# Editing a minibinder against a group II intron maturase

The target was a bacterial group II intron maturase.

Target sequence: MRSWWKTSRTDKSIKELAHWYNPIIQGWISYYGKFYKTGIYGLLERFNMRLVLWVTKKYKGFRGRKARARQWLGRFAKANPNLFAHWRFGIRPLKTI

Starting binder sequence: SSKKEKKKKKVLAALKKDLEAMEPVMDAQAEAPDGDDEEEVNAKNKARLKRIEKSQRRVYVEVASQ

A model of the two together, with the target as the first chain:
Amino acid sequence: MRSWWKTSRTDKSIKELAHWYNPIIQGWISYYGKFYKTGIYGLLERFNMRLVLWVTKKYKGFRGRKARARQWLGRFAKANPNLFAHWRFGIRPLKTI
Amino acid sequence: SSKKEKKKKKVLAALKKDLEAMEPVMDAQAEAPDGDDEEEVNAKNKARLKRIEKSQRRVYVEVASQ
Repeated sequence: MRSWWKTSRTDKSIKELAHWYNPIIQGWISYYGKFYKTGIYGLLERFNMRLVLWVTKKYKGFRGRKARARQWLGRFAKANPNLFAHWRFGIRPLKTI
Repeated sequence: SSKKEKKKKKVLAALKKDLEAMEPVMDAQAEAPDGDDEEEVNAKNKARLKRIEKSQRRVYVEVASQ
């Protein structure tokens, strides 16, 4: 973990990912967030779960460590609550044990 | 009331389809090797996401006109 953290570009890569997806996510929230809230929540929660899987695939330190990747993403989202548009909307990955 | 439920179902189906299209793009980005291949994957991913964004706007205009 510490060695991975020291050499990793995780923050830069996930920030680039947010830049790419935010226009689409923001569109969903702006267009449908007030009137189709429950459905939007479910889809954005699914997106957060895919982010966990992305972490386990992108970074060798998390390969096969889905629970650790989820914990890291939860801490990261708490520290960066406005990075993804839906995190700002209140739908953040939670570190649950 | 029935008309509202049909519209809601159509909207959520379209959003689910968009999410499903975005997931393979995320997988491809995660699995891309470093270097030139990563840049090519990123360029294809950006183009795909841009098409999804345009389709999303088109769907919204159609829904809002009803």

All structures and binding effects described here were predicted by computation, not measured.

## D34E

The binder edit D34E left the ranking about level with that of the parent, here the starting design. Asp34, in a binder loop, had no consistent partner, whereas the longer glutamate reached target Arg9 and formed a salt bridge. An exposed ion pair on a flexible loop may be worth little, and the edit was not kept.

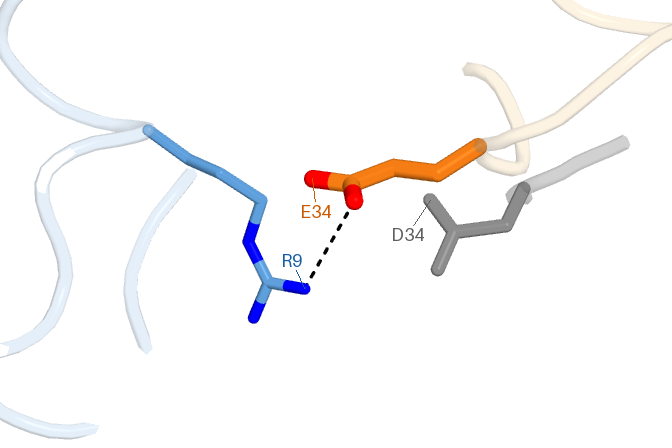
D34E beside target Arg9, with the old side chain in gray, the new one in orange and the target residue in blue. Dashes in these pictures mark polar contacts in a single prediction; only those that persist from model to model count as bonds in the text.

## E38K

With E38K, the design was about as likely to bind as the parent, by the model. Reversing this charge in the binder's second helix exchanged a salt bridge to target Lys58 for one to target Glu16. Either charge found a partner, which may explain the even trade. The parent stayed.

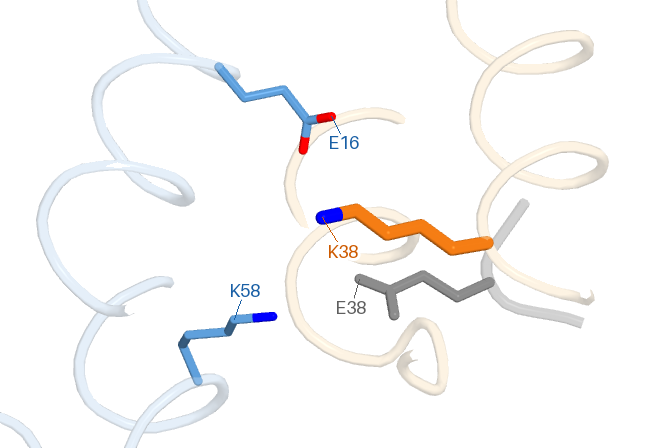
E38K with target Glu16 and Lys58.

## M22W + M26V + Q29E

The design carrying M22W + M26V + Q29E ranked far lower and was dropped. In the parent's first helix, Met22 and Met26 lay against an aromatic patch that included target Tyr21 and Phe47, while binder Gln29 hydrogen-bonded to target Trp54. The new design could not be placed reliably, and no single edit could be blamed.

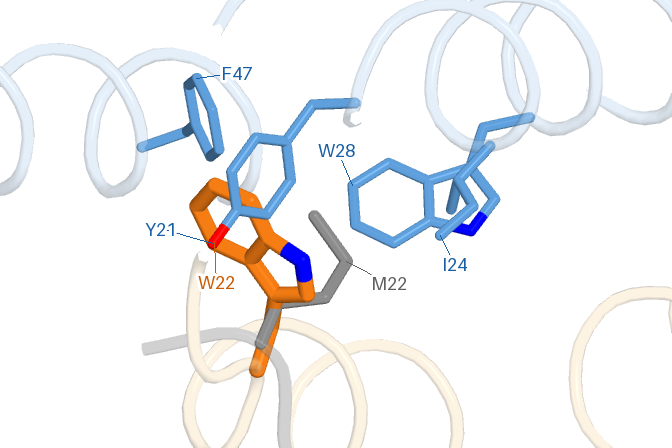
M22W overlaid on the parent's pose, among target Tyr21, Ile24, Trp28 and Phe47.

## E23P + A30G + Q56L

E23P + A30G + Q56L made a much poorer predicted binder, with no dependable pose, and the parent was retained. Binder Glu23 had paired with target Arg46, binder Ala30 had rested on target Trp54, and binder Gln56 had hydrogen-bonded to the backbone of target Ile24. Proline and glycine both tend to destabilize helices, so the first helix may have suffered as well.

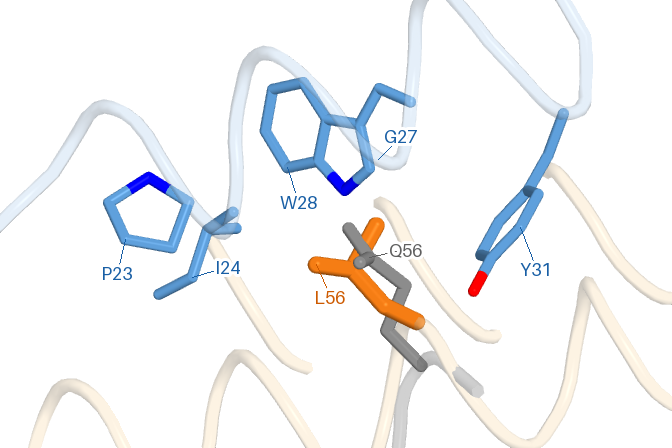
Q56L superimposed on the parent's pose, near target Ile24, Gly27, Trp28 and Tyr31.

## A30W

A30W was predicted to bind worse and was set aside. The binder's small Ala30 had fitted against target Trp54, Lys57 and Lys58. Tryptophan kept only the lysines, and binder Gln29 lost its hydrogen bond to target Trp54, suggesting that the large ring disturbed a close fit.

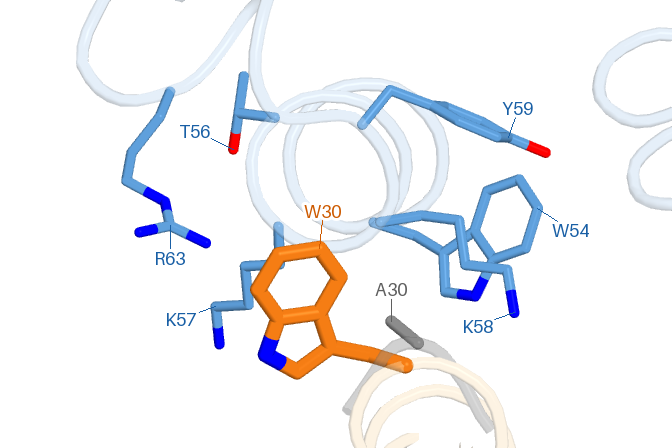
A30W with nearby target residues, including Trp54, Lys57 and Lys58.

## E53P

The single edit E53P ranked far worse and was discarded. Binder Glu53 had only grazed target Pro23 and Ile24, yet its replacement left the binding mode uncertain. Proline lacks the backbone amide hydrogen that a helix uses, so disruption of the second helix was a likelier cause than lost contact.

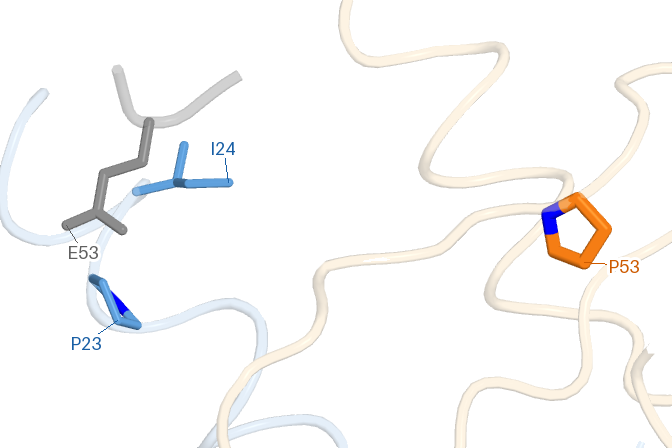
E53P placed on the parent's pose, beside target Pro23 and Ile24.

## M26Y

By the model, M26Y made the design much less likely to bind, and it was not kept. Binder Met26 had nestled among target Tyr21, Phe47, Arg50, Leu51 and Trp54. No reliable complex emerged with tyrosine, whose rigid ring and polar hydroxyl probably did not suit a space filled by a flexible, nonpolar chain.

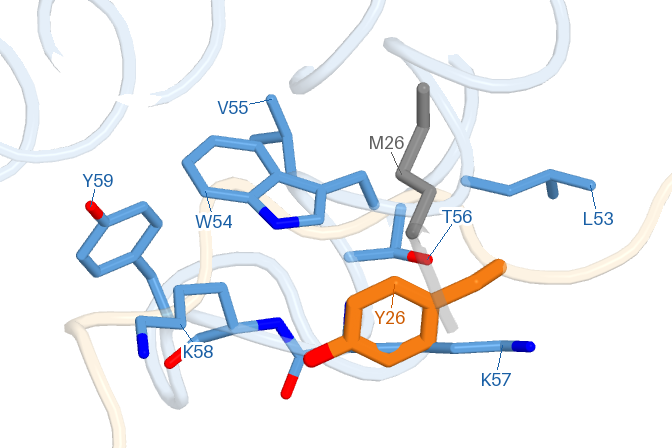
M26Y overlaid on the parent's pose, near target Trp54, Lys57 and Lys58.

## E20W + M26F + L49W

Together, E20W + M26F + L49W ranked far lower, leaving the parent in place. Binder Glu20 had been peripheral, but binder Met26 and Leu49 had both pressed against target Tyr21 and its neighbors. Aromatic replacements may have crowded this region, though without a trustworthy pose or separate tests their shares of the loss were unknown.

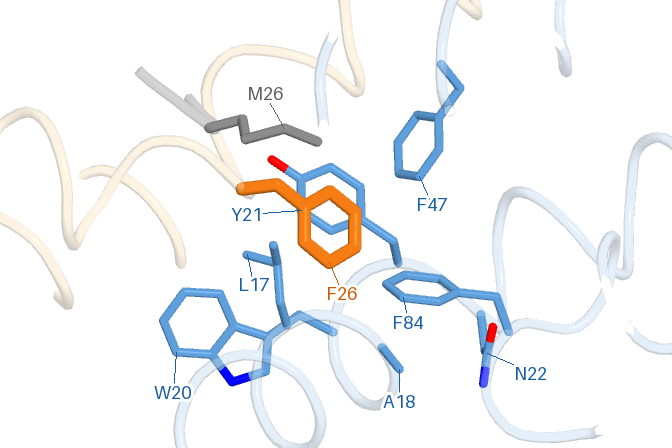
M26F superimposed on the parent's pose, near target Leu17, Trp20, Tyr21 and Phe47.

## L49M

L49M gave a poorer predicted binder and was not carried forward. From the binder's second helix, Leu49 had covered target Trp20, Tyr21 and Ile24. Methionine lost the isoleucine, and the salt bridge from binder Glu38 to target Lys58 also disappeared. Leucine's branched shape seemed the better match for this surface.

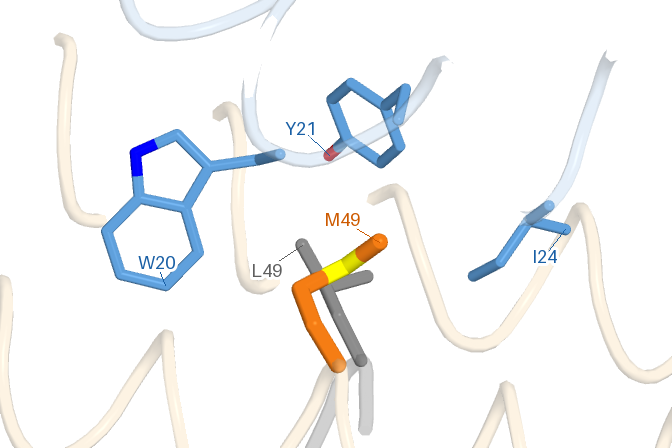
L49M against target Trp20, Tyr21 and Ile24.

## E23R + A30M + V59I

The design with E23R + A30M + V59I was predicted to bind far worse and was dropped. E23R put a positive charge where the binder had paired with target Arg46, A30M added bulk facing target Trp54, and V59I altered a marginal contact with target Tyr32. Repulsion and crowding were both plausible, but the pose was too uncertain to tell.

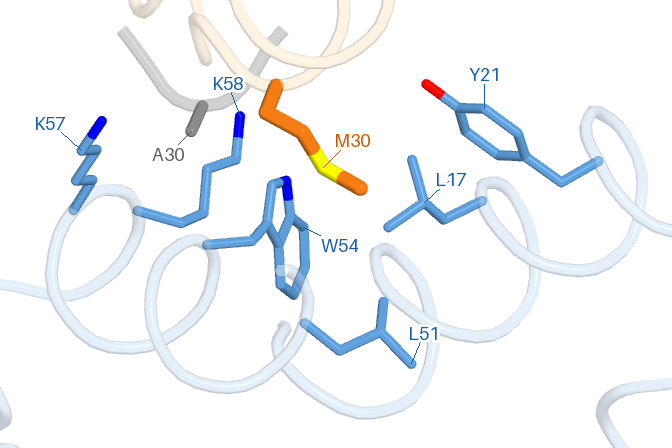
A30M set on the parent's pose, with target residues including Trp54, Lys57 and Lys58.

## A30Y

A30Y ranked much lower, so the parent stayed. Replacing the binder's methyl group beside target Trp54, Lys57 and Lys58 left no convincing complex. Poor accommodation of a ring was again a reasonable inference, although size alone could not explain why tyrosine fared worse than tryptophan.

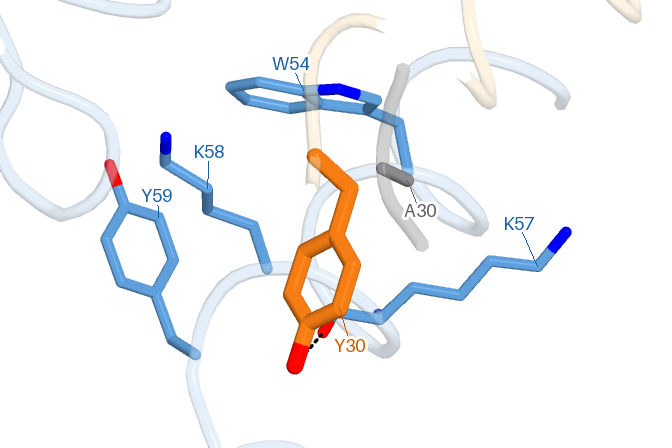
A30Y with target Trp54, Lys57, Lys58 and Tyr59.

## K7R

Predicted binding was essentially unchanged by K7R, which was not adopted. Near the start of the binder's first helix, lysine and arginine alike only brushed target Tyr36. The swap preserved the charge and added no substantial contact.

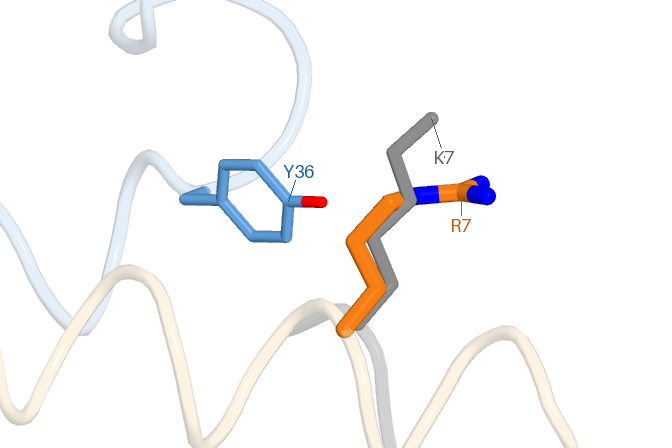
K7R beside target Tyr36.

## A30L + E31D + I52V

A30L + E31D + I52V ranked far worse and was discarded. Binder Leu30 and Val52 kept their predecessors' target partners, and binder position 31 remained out of steady contact. Elsewhere, binder Gln29 lost its hydrogen bond to target Trp54, and binder Glu38 its salt bridge to target Lys58. The former echoed A30W, but the leucine's effect was not isolated.

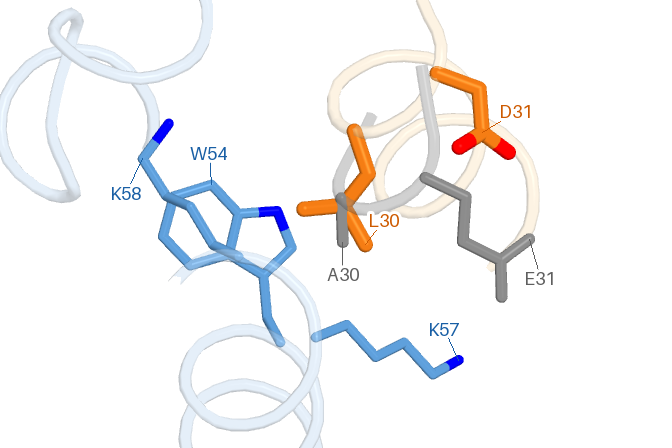
A30L and E31D with target Trp54, Lys57 and Lys58.

## L19M

L19M was predicted to bind better, and this design became the parent. In the binder's first helix, methionine touched the same target residues as leucine had: Trp28, Leu43, Arg46 and Phe47. Its flexible chain may have settled more comfortably among them, but the contacts alone did not explain the gain.

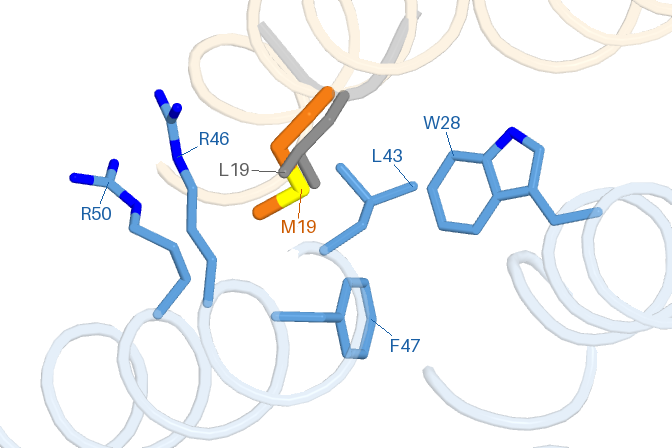
L19M among target Trp28, Leu43, Arg46, Phe47 and Arg50.

## K7E + E20D + A30Q

Adding K7E + E20D + A30Q produced a poorer predicted binder than the new parent, and none was kept. Binder Glu7 stayed peripheral, binder Asp20 gained a salt bridge to target Arg46, and binder Gln30 kept alanine's partners. However, binder Met26 lost target Leu51, and binder Asp27 lost its salt bridge to target Lys57. These nearby shifts may have outweighed the new ion pair.

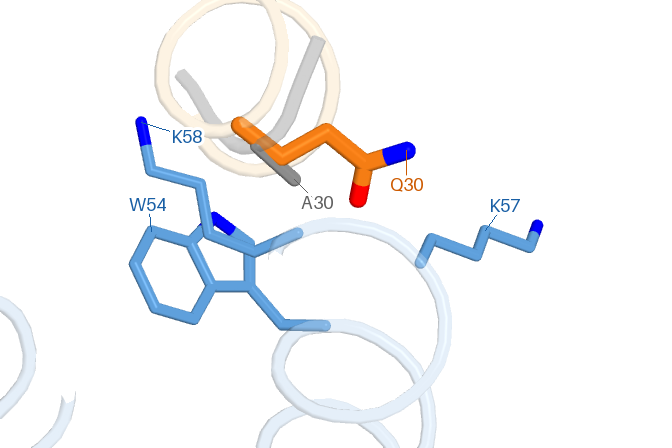
A30Q facing target Trp54, Lys57 and Lys58.

## Y60F

Y60F ranked about the same as the parent, which was retained. Either ring on the binder's second helix lay against target Tyr31 and Tyr32, so the hydroxyl of binder Tyr60 appeared to contribute little.

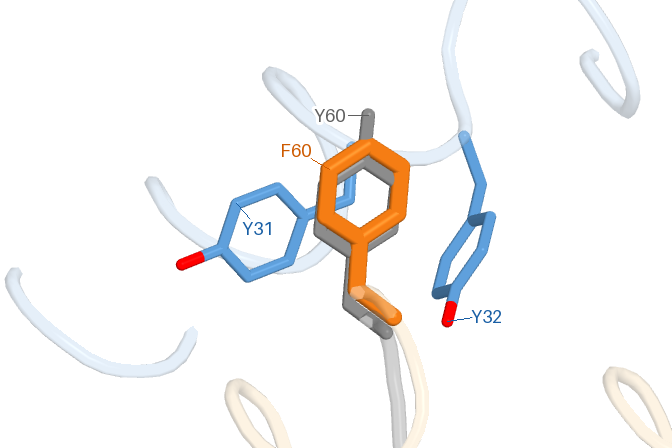
Y60F against target Tyr31 and Tyr32.

## M22V

With M22V, the design was more likely to bind, by the model, and the edit joined L19M in the parent. Binder Val22 stayed against target Tyr21 and Trp28 but gave up methionine's reach to target Ile24 and Phe47. The contacts offered no clear reason for the gain. Perhaps a compact side chain let the helix sit more easily on the aromatic surface.

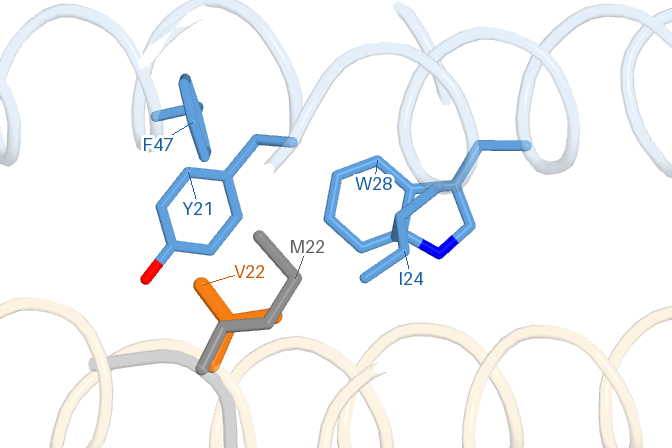
M22V with target Tyr21, Ile24, Trp28 and Phe47.

## L15M + M26L + Q56I

The combination L15M + M26L + Q56I ranked higher and became the parent. At binder position 15, methionine left target Trp28 and added target Tyr36 and Gly39. Binder Leu26 kept target Tyr21 and Trp54 and gained Leu17, while releasing Phe47, Arg50 and Leu51. Binder Ile56 replaced a hydrogen bond to the backbone of target Ile24 with nonpolar contact on that residue.

Nearby, binder Asp18 gained a hydrogen bond to target Tyr32. A better overall fit to the hydrophobic surface was plausible, but the credit belonged to the edits as a group.

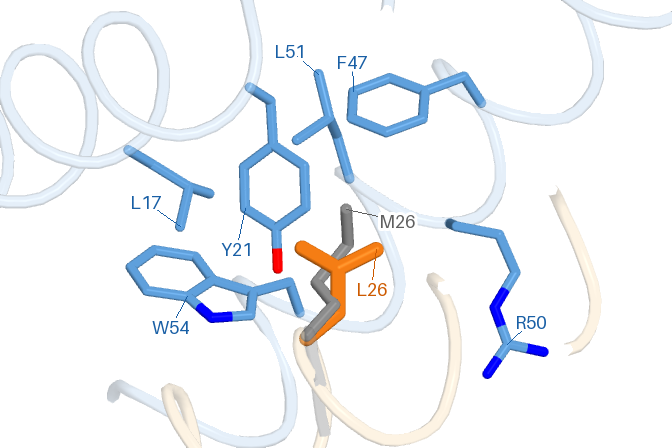
M26L among target Leu17, Tyr21, Phe47, Arg50, Leu51 and Trp54.

## D18A

D18A was predicted to bind worse and was not kept. In the binder's first helix, Asp18 had hydrogen-bonded to target Trp28 and Tyr32, whereas alanine merely touched the tryptophan. Both aromatic side chains carry hydrogen-bond donors, so removing their acceptor probably accounted for the loss.

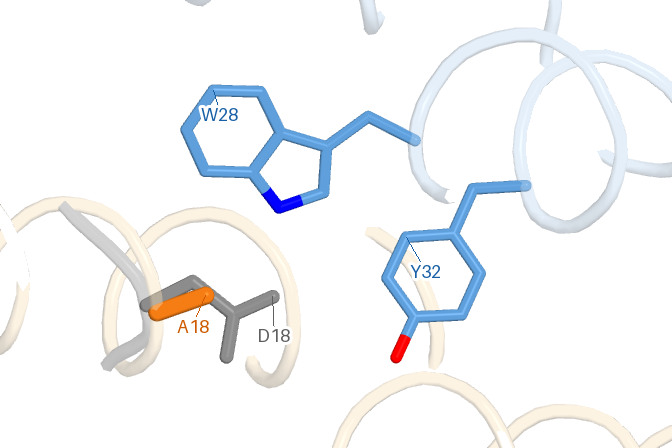
D18A beside target Trp28 and Tyr32.

## The final design

The best design carried L15M + L19M + M22V + M26L + Q56I. It ranked far higher than the starting design, and its interface was predicted with confidence.

Final binder sequence: SSKKEKKKKKVLAAMKKDMEAVEPVLDAQAEAPDGDDEEEVNAKNKARLKRIEKSIRRVYVEVASQ

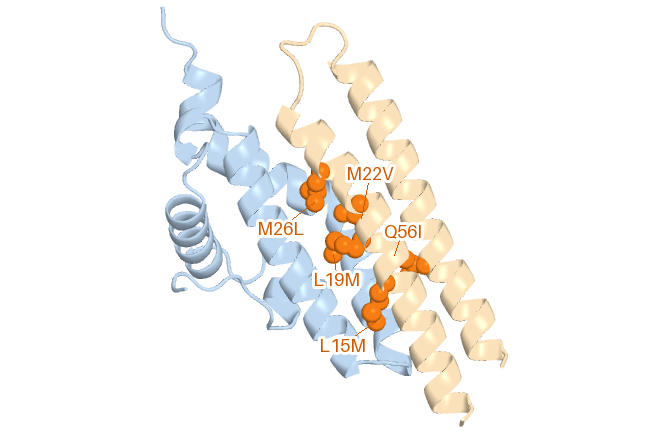
The final complex, with the target in pale blue, the binder in pale orange and the side chains that differ from the start as orange spheres.

## What the predictions favored

The predictions favored two intact helices presenting aliphatic side chains to the target's aromatic surface around Tyr21, Trp28, Tyr32, Phe47 and Trp54. On the binder, single edits supported flexible methionine at 19, compact valine at 22 and branched leucine at 49. Binder Met15, Leu26 and Ile56 were supported only as a set, and either tyrosine or phenylalanine served at 60.

Around this core, the model preferred a hydrogen-bond acceptor at binder position 18, facing target Trp28 and Tyr32. Binder Glu23 and Asp27 complemented target Arg46, Arg50 and Lys57, although neither acid was edited alone. New salt bridges from binder positions 34 and 38 brought no clear predicted benefit.

The changes to avoid in the binder were proline within a helix, an aromatic ring at 26 and added bulk at 30, where every design that replaced alanine ranked lower.